The binder covers a largely helical surface of a bacterial ParE-like toxin domain-containing protein. This surface joins a helix near the start of the target chain to another near its end, with strand and loop residues alongside.

Target sequence: MKHLTLPRFWQCYHQLPKEIQALADKNYELLKVDPYHPSLHFKKVGRRKQLQSVRVGDSYRALGVEKSEGIVWFWIGTHGDYDAILAQK

Starting nanobody (VHH): DVQLVESGGGLVQAGGSLRLSCAASGFTFSNSSMYWGRQAPGKGREWVSGYKFSDGTTAYASSVKGRFTISRDNAKNTLYLQMNNLKPEDTALYYCAKGRFFYPDSDYWGQGTQVTVSS

Structure prediction before any mutation:
């Protein structure tokens, strides 16, 4: 499974605290080699379709959309913003 | 209506400088996180530099760090990208962007301004 990133993902990523950036890097490498590792909570989420979610520590989440070539990660942010995004769509 | 209008592109020789501007309207500029991206011919969109709303910090892609500087003027609702020591690989359509919180896979985009760096 391929993992791709959009420019918006990096815009969001660079707004995170440095320690969360480092944890996101670690979890991205883990996702690529062991996607079912319990710490990731890698799962489908949302109402409309093919959103994928990964946990980044207790308080942060990343979102991707499933495409024919793999998952395209477009956002990372706080758990609160994540909940707001999922409730709206 | 969110509008983003880029300007300042052009043809420049390698080693030269350009300053791009992005005039923004239709949203609260001072409370928004915005970024510059670029798209070279035949390639996908690449994040270049962003401005973090909450504390004013800036971030840069490794390929441009030390050469490009992002800044903003809240009074003019304008985002800037100062590009120094330009290289042919910087040739691309440059655009400014604003995220859409409720549409996480779709950003607002300007039409872009072309930068062409000749060797």

Numbering is sequential along each chain, and CDR1 to CDR3 are the nanobody's binding loops. Each step edits the current lead, the best binder so far. All structures and outcomes here are computed, not measured in a laboratory.

## Step 1

What happens on changing tyrosine 51 to proline in CDR2 and arginine 100 to glutamate in CDR3?

Result: The variant ranks far worse. Both original residues make backbone hydrogen bonds, Tyr51 with target Gln11 and Arg100 with target Arg8. The variant has no reliable pose, so its contacts are unknown, but proline may distort the backbone and the charge reversal may unsettle CDR3.

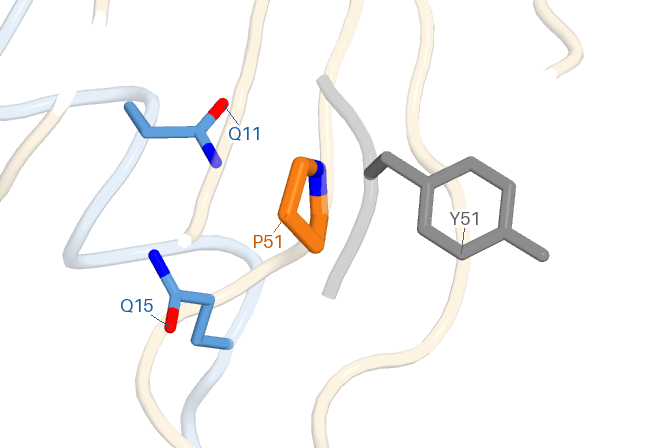
Tyrosine 51 to proline, overlaid on the lead's pose near target Gln11 and Gln15, with the old side chain gray, the new orange and target residues blue. In every panel, a dashed line is a polar contact in that particular model; the text goes by what most predictions agree on, which may be fewer bonds.

## Step 2

How does the binder fare with lysine 52 to leucine in CDR2 and phenylalanine 101 to methionine in CDR3?

Result: It is predicted to bind far worse. In the lead, Lys52 meets target Gln15, and Phe101 rests against target Asp81, Ala84 and Ile85. The variant cannot be placed confidently, and neither edit can be blamed alone.

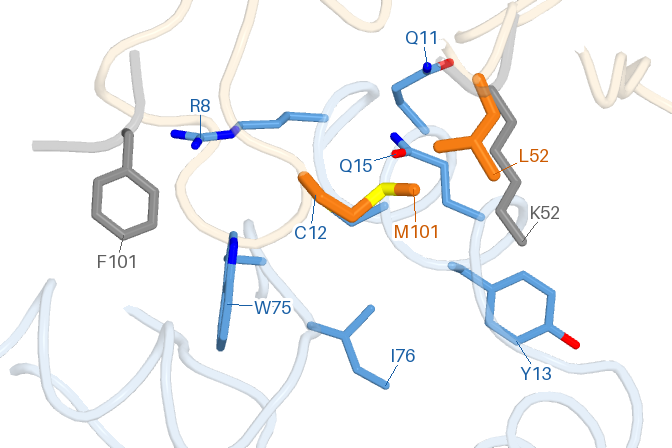
Lysine 52 to leucine and phenylalanine 101 to methionine, overlaid near target Arg8, Gln15 and Trp75.

## Step 3

What about serine 33 to histidine in CDR1?

Result: This is a predicted loss. Ser33 hydrogen bonds to target Gln15, and a bulky ring may not fit where the small hydroxyl does. Histidine's own contacts are uncertain.

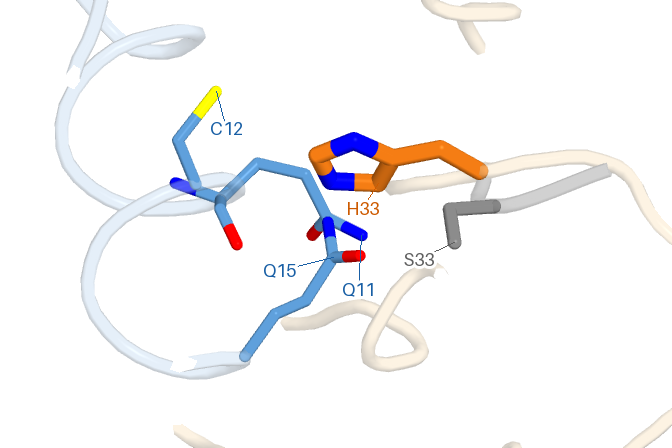
Serine 33 to histidine, overlaid near target Gln11, Cys12 and Gln15.

## Step 4

What follows from tyrosine 35 to threonine in CDR1 with tyrosine 51 to glutamine in CDR2?

Result: The pair ranks far worse. Tyr35 lies against target Pro7, Arg8 and Gln11, a span threonine is probably too short to cover. No dependable pose emerges, and replacing Tyr51 may also contribute.

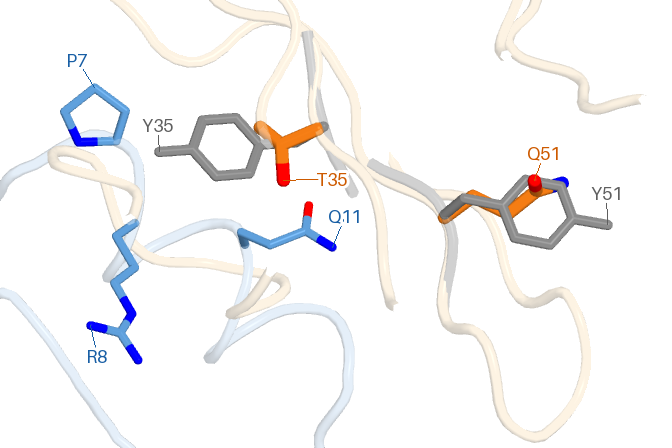
Tyrosine 35 to threonine and tyrosine 51 to glutamine, overlaid near target Pro7, Arg8 and Gln11.

## Step 5

How does proline 104 to glutamine in CDR3 affect the complex?

Result: It is predicted to destabilize it greatly. Pro104 touches target Phe74 and Ile85 and makes a backbone hydrogen bond with target Arg8. Glutamine's placement is unresolved, but its polar amide may give up that nonpolar contact without gaining a substitute.

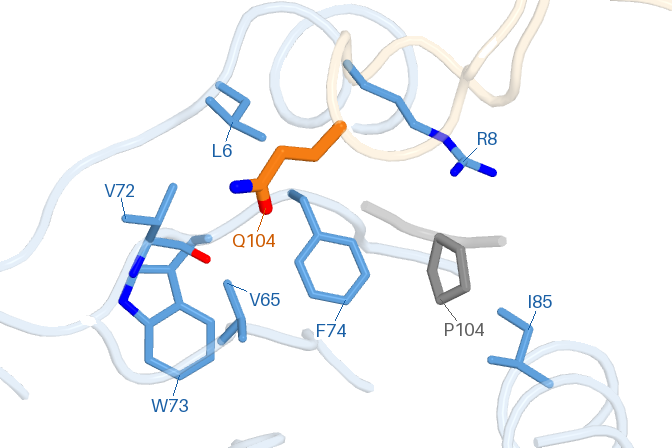
Proline 104 to glutamine, overlaid near target Arg8, Phe74 and Ile85.

## Step 6

What does aspartate 107 to glutamine do in CDR3?

Result: It brings a large predicted loss. Asp107 forms a salt bridge with target Arg8. Glutamine is polar but neutral, so the missing charge may explain why no convincing pose remains.

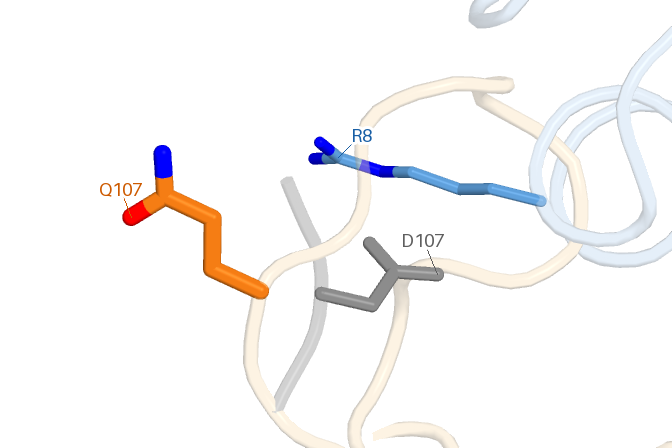
Aspartate 107 to glutamine, overlaid near target Arg8.

## Step 7

How does aspartate 107 to tryptophan compare with the lead?

Result: It ranks far worse. An aromatic ring can stack against arginine, but no trustworthy pose shows this replacing the salt bridge to target Arg8.

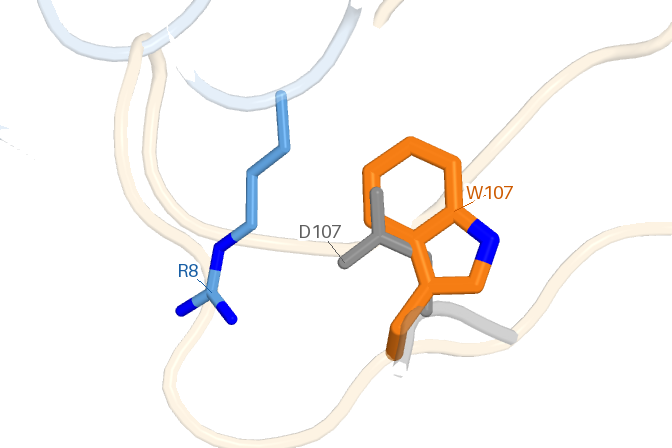
Aspartate 107 to tryptophan, overlaid near target Arg8.

## Step 8

What comes of aspartate 105 to asparagine in CDR3?

Result: The variant is predicted to bind worse. Asp105 touches target Phe74, and asparagine keeps its size while dropping its charge. That contact does not explain the loss, and the new ones are uncertain.

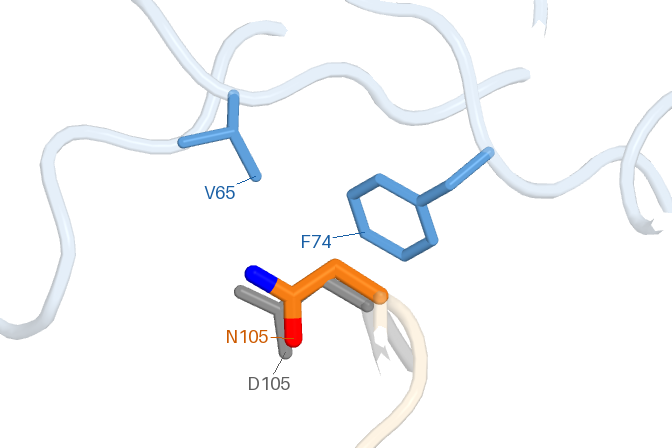
Aspartate 105 to asparagine, with target Val65 and Phe74.

## Step 9

What if tyrosine 51 to isoleucine in CDR2 accompanies phenylalanine 101 to glycine in CDR3?

Result: The pair ranks worse. Glycine removes the ring that covers target Asp81, Ala84 and Ile85 and may loosen the loop. With two edits and no reliable pose, the cause stays open.

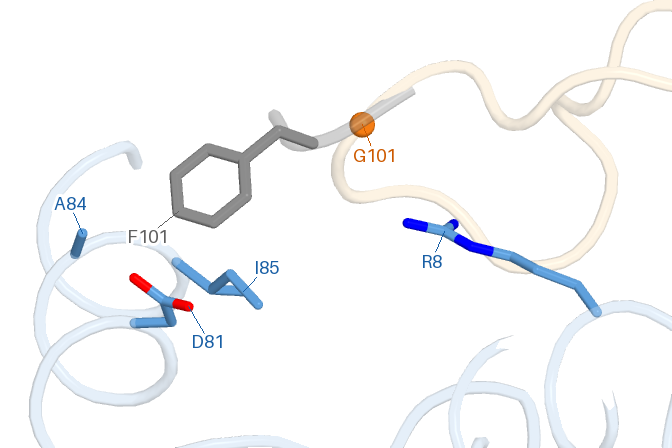
Phenylalanine 101 to glycine, with target Asp81, Ala84 and Ile85.

## Step 10

How does tyrosine 51 to isoleucine fare alone?

Result: It ranks worse, so the previous loss need not come from glycine. Tyr51 bonds to target Gln11 through backbone, which suggests its ring matters indirectly, perhaps by supporting CDR2. Isoleucine's contacts are unresolved.

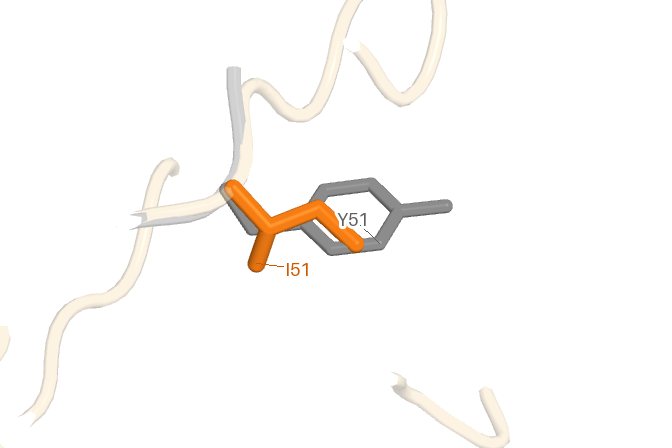
Tyrosine 51 to isoleucine, overlaid on the lead's pose, with no target residue close enough to draw.

## Step 11

What is the effect of aspartate 107 to serine in CDR3?

Result: Predicted binding is far worse. The pose is uncertain, but a short, neutral hydroxyl cannot supply the charge that pairs with target Arg8.

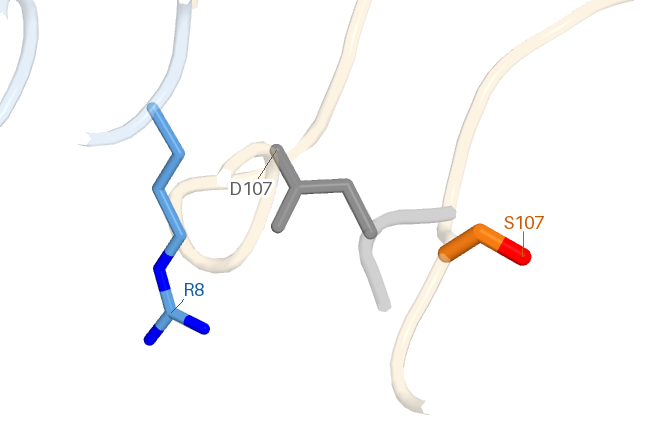
Aspartate 107 to serine, overlaid near target Arg8.

## Step 12

What happens with alanine 59 to serine in CDR2?

Result: The variant ranks far better and becomes the current lead. Both alanine and serine sit against target His14. A small hydroxyl may suit that polar ring, but no new hydrogen bond appears there, so the contacts do not explain the size of the gain.

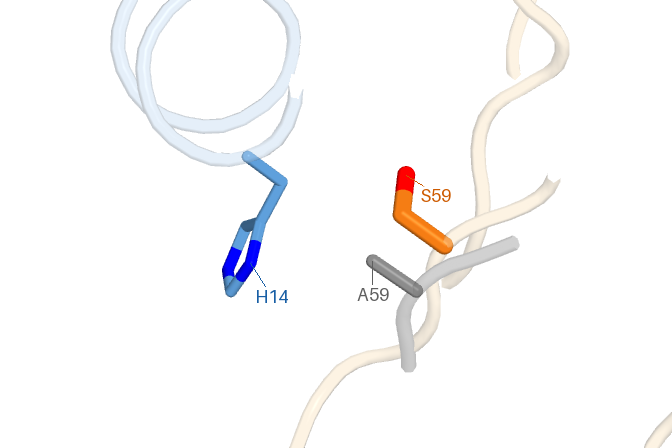
Alanine 59 to serine, with target His14.

## Step 13

With Ser59 carried forward, what does aspartate 107 to tyrosine do?

Result: It is predicted to destabilize the complex greatly. Like the other neutral replacements, tyrosine cannot form the salt bridge to target Arg8, the likely reason that no dependable pose emerges.

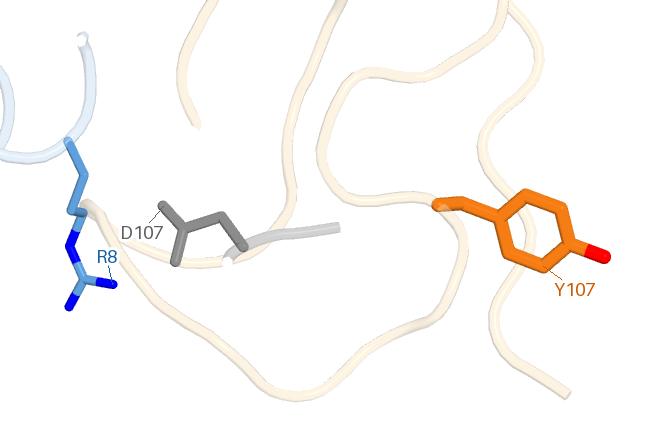
Aspartate 107 to tyrosine, overlaid near target Arg8.

## Step 14

How about tyrosine 35 to threonine in CDR1 with phenylalanine 102 to serine in CDR3?

Result: The predicted loss is large. The binder gives up two rings, Tyr35 against target Pro7, Arg8 and Gln11, and Phe102 against target Gln88, and its placement becomes unclear. Both Thr35 variants fare badly, though neither isolates that edit.

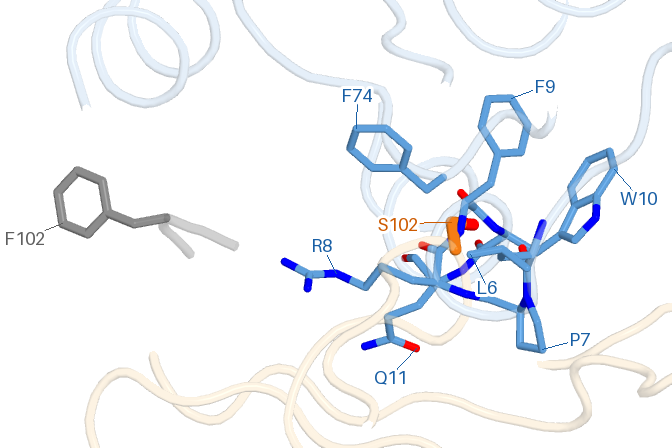
Phenylalanine 102 to serine, overlaid on the lead's pose, with target Pro7, Arg8, Gln11 and Phe74.

## Step 15

What follows from glycine 99 to phenylalanine and proline 104 to tryptophan, both in CDR3?

Result: The variant is predicted to bind better, and both edits join the current lead. Gly99 only grazes target Arg8, whereas Phe99 lies against target Arg8 and Cys12. Pro104 touches target Phe74, Trp75 and Ile85 in the preceding lead, while Trp104 meets target Leu51, Val65 and Phe74 and makes a backbone hydrogen bond with target Arg8.

Binder Asp105 loses its contact with target Phe74. The added rings plausibly bury enough surface to compensate, though their contributions cannot be separated.

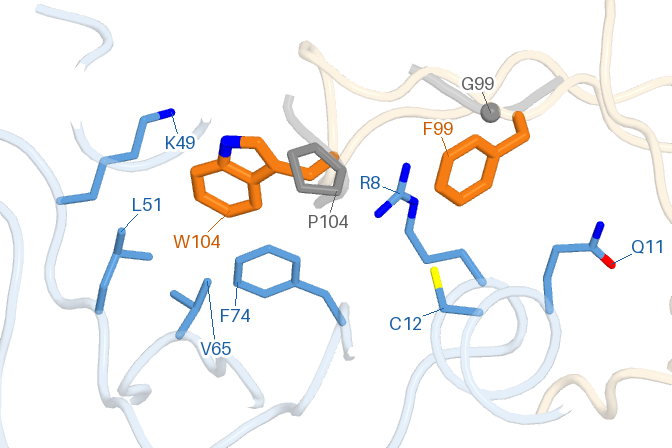
Glycine 99 to phenylalanine and proline 104 to tryptophan, with target Arg8, Cys12, Leu51, Val65 and Phe74.

## Step 16

What comes of phenylalanine 102 to glutamine and tryptophan 104 to arginine in CDR3?

Result: The pair ranks better and is carried forward. Phe102 rests on target Gln88, while Gln102 only brushes target Arg8 and Gln88. Arg104 gives up tryptophan's contacts to lie along target Lys89 and hydrogen bond to its backbone. Binder Tyr103 also gains a backbone hydrogen bond with target Gln88.

These bonds may outweigh both the lost packing and the closeness of Arg104 to the similarly charged target Arg48. Neither edit earns the credit alone.

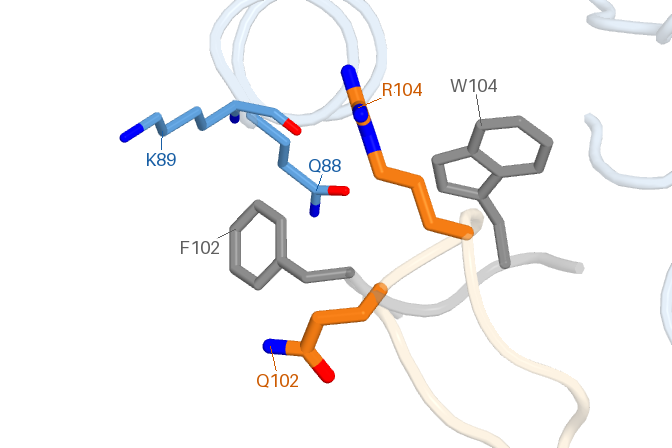
Phenylalanine 102 to glutamine and tryptophan 104 to arginine, with the old binder overlaid on the new pose near target Gln88 and Lys89.

## Step 17

How do tyrosine 51 to serine and lysine 52 to asparagine fare in CDR2?

Result: They rank far worse and are not kept. In the current lead, Tyr51 hardly reaches target Gln11, while Lys52 lies against target Gln15. Shorter side chains may lose loop support or reach, but there is no reliable pose to tell.

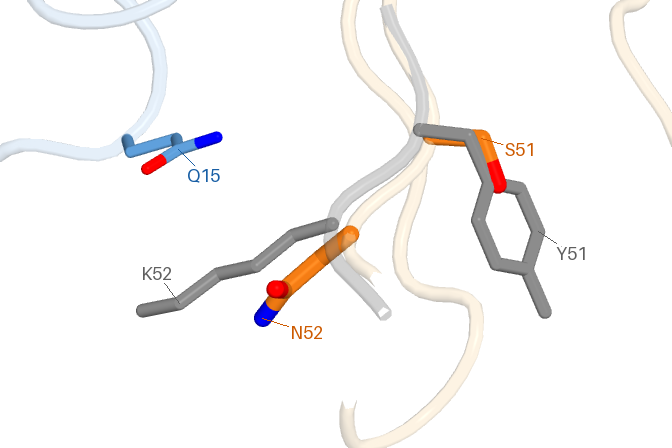
Tyrosine 51 to serine and lysine 52 to asparagine, overlaid near target Gln15.

## What this target wants

The best design comes from step 16 and ranks far better than the start. It carries Ser59, Phe99, Gln102 and Arg104, and its interface is confidently predicted.

Final sequence: DVQLVESGGGLVQAGGSLRLSCAASGFTFSNSSMYWGRQAPGKGREWVSGYKFSDGTTSYASSVKGRFTISRDNAKNTLYLQMNNLKPEDTALYYCAKFRFQYRDSDYWGQGTQVTVSS

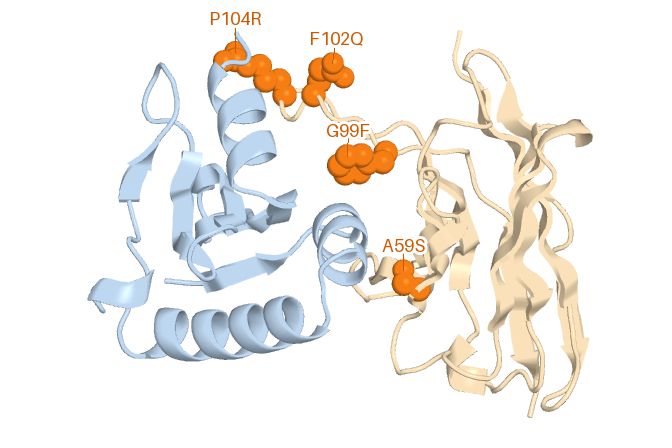
The final complex, with the target pale blue, the binder pale orange and side chains that differ from the start as orange spheres.

Along the target's early helix, the predictions favor aromatic cover: binder Tyr35 and the unedited framework Trp47 around target Pro7 and Gln11, and Phe99 against target Arg8 and Cys12. The clearest single-edit evidence supports negatively charged Asp107 opposite target Arg8 and small, polar Ser59 beside target His14. The long Lys52 reaches target Gln15.

Toward the target's far end, the favored design sets aromatic Phe101 and Tyr103 around target Ile85. Arg104, tested only together with Gln102, supplies a long hydrogen bond donor for the backbone of target Lys89.

The predictions also favor keeping binder Tyr51 and Asp105, and avoiding neutral residues at 107, histidine at 33, glutamine at 104 and the paired edits that shorten Tyr35 or Lys52.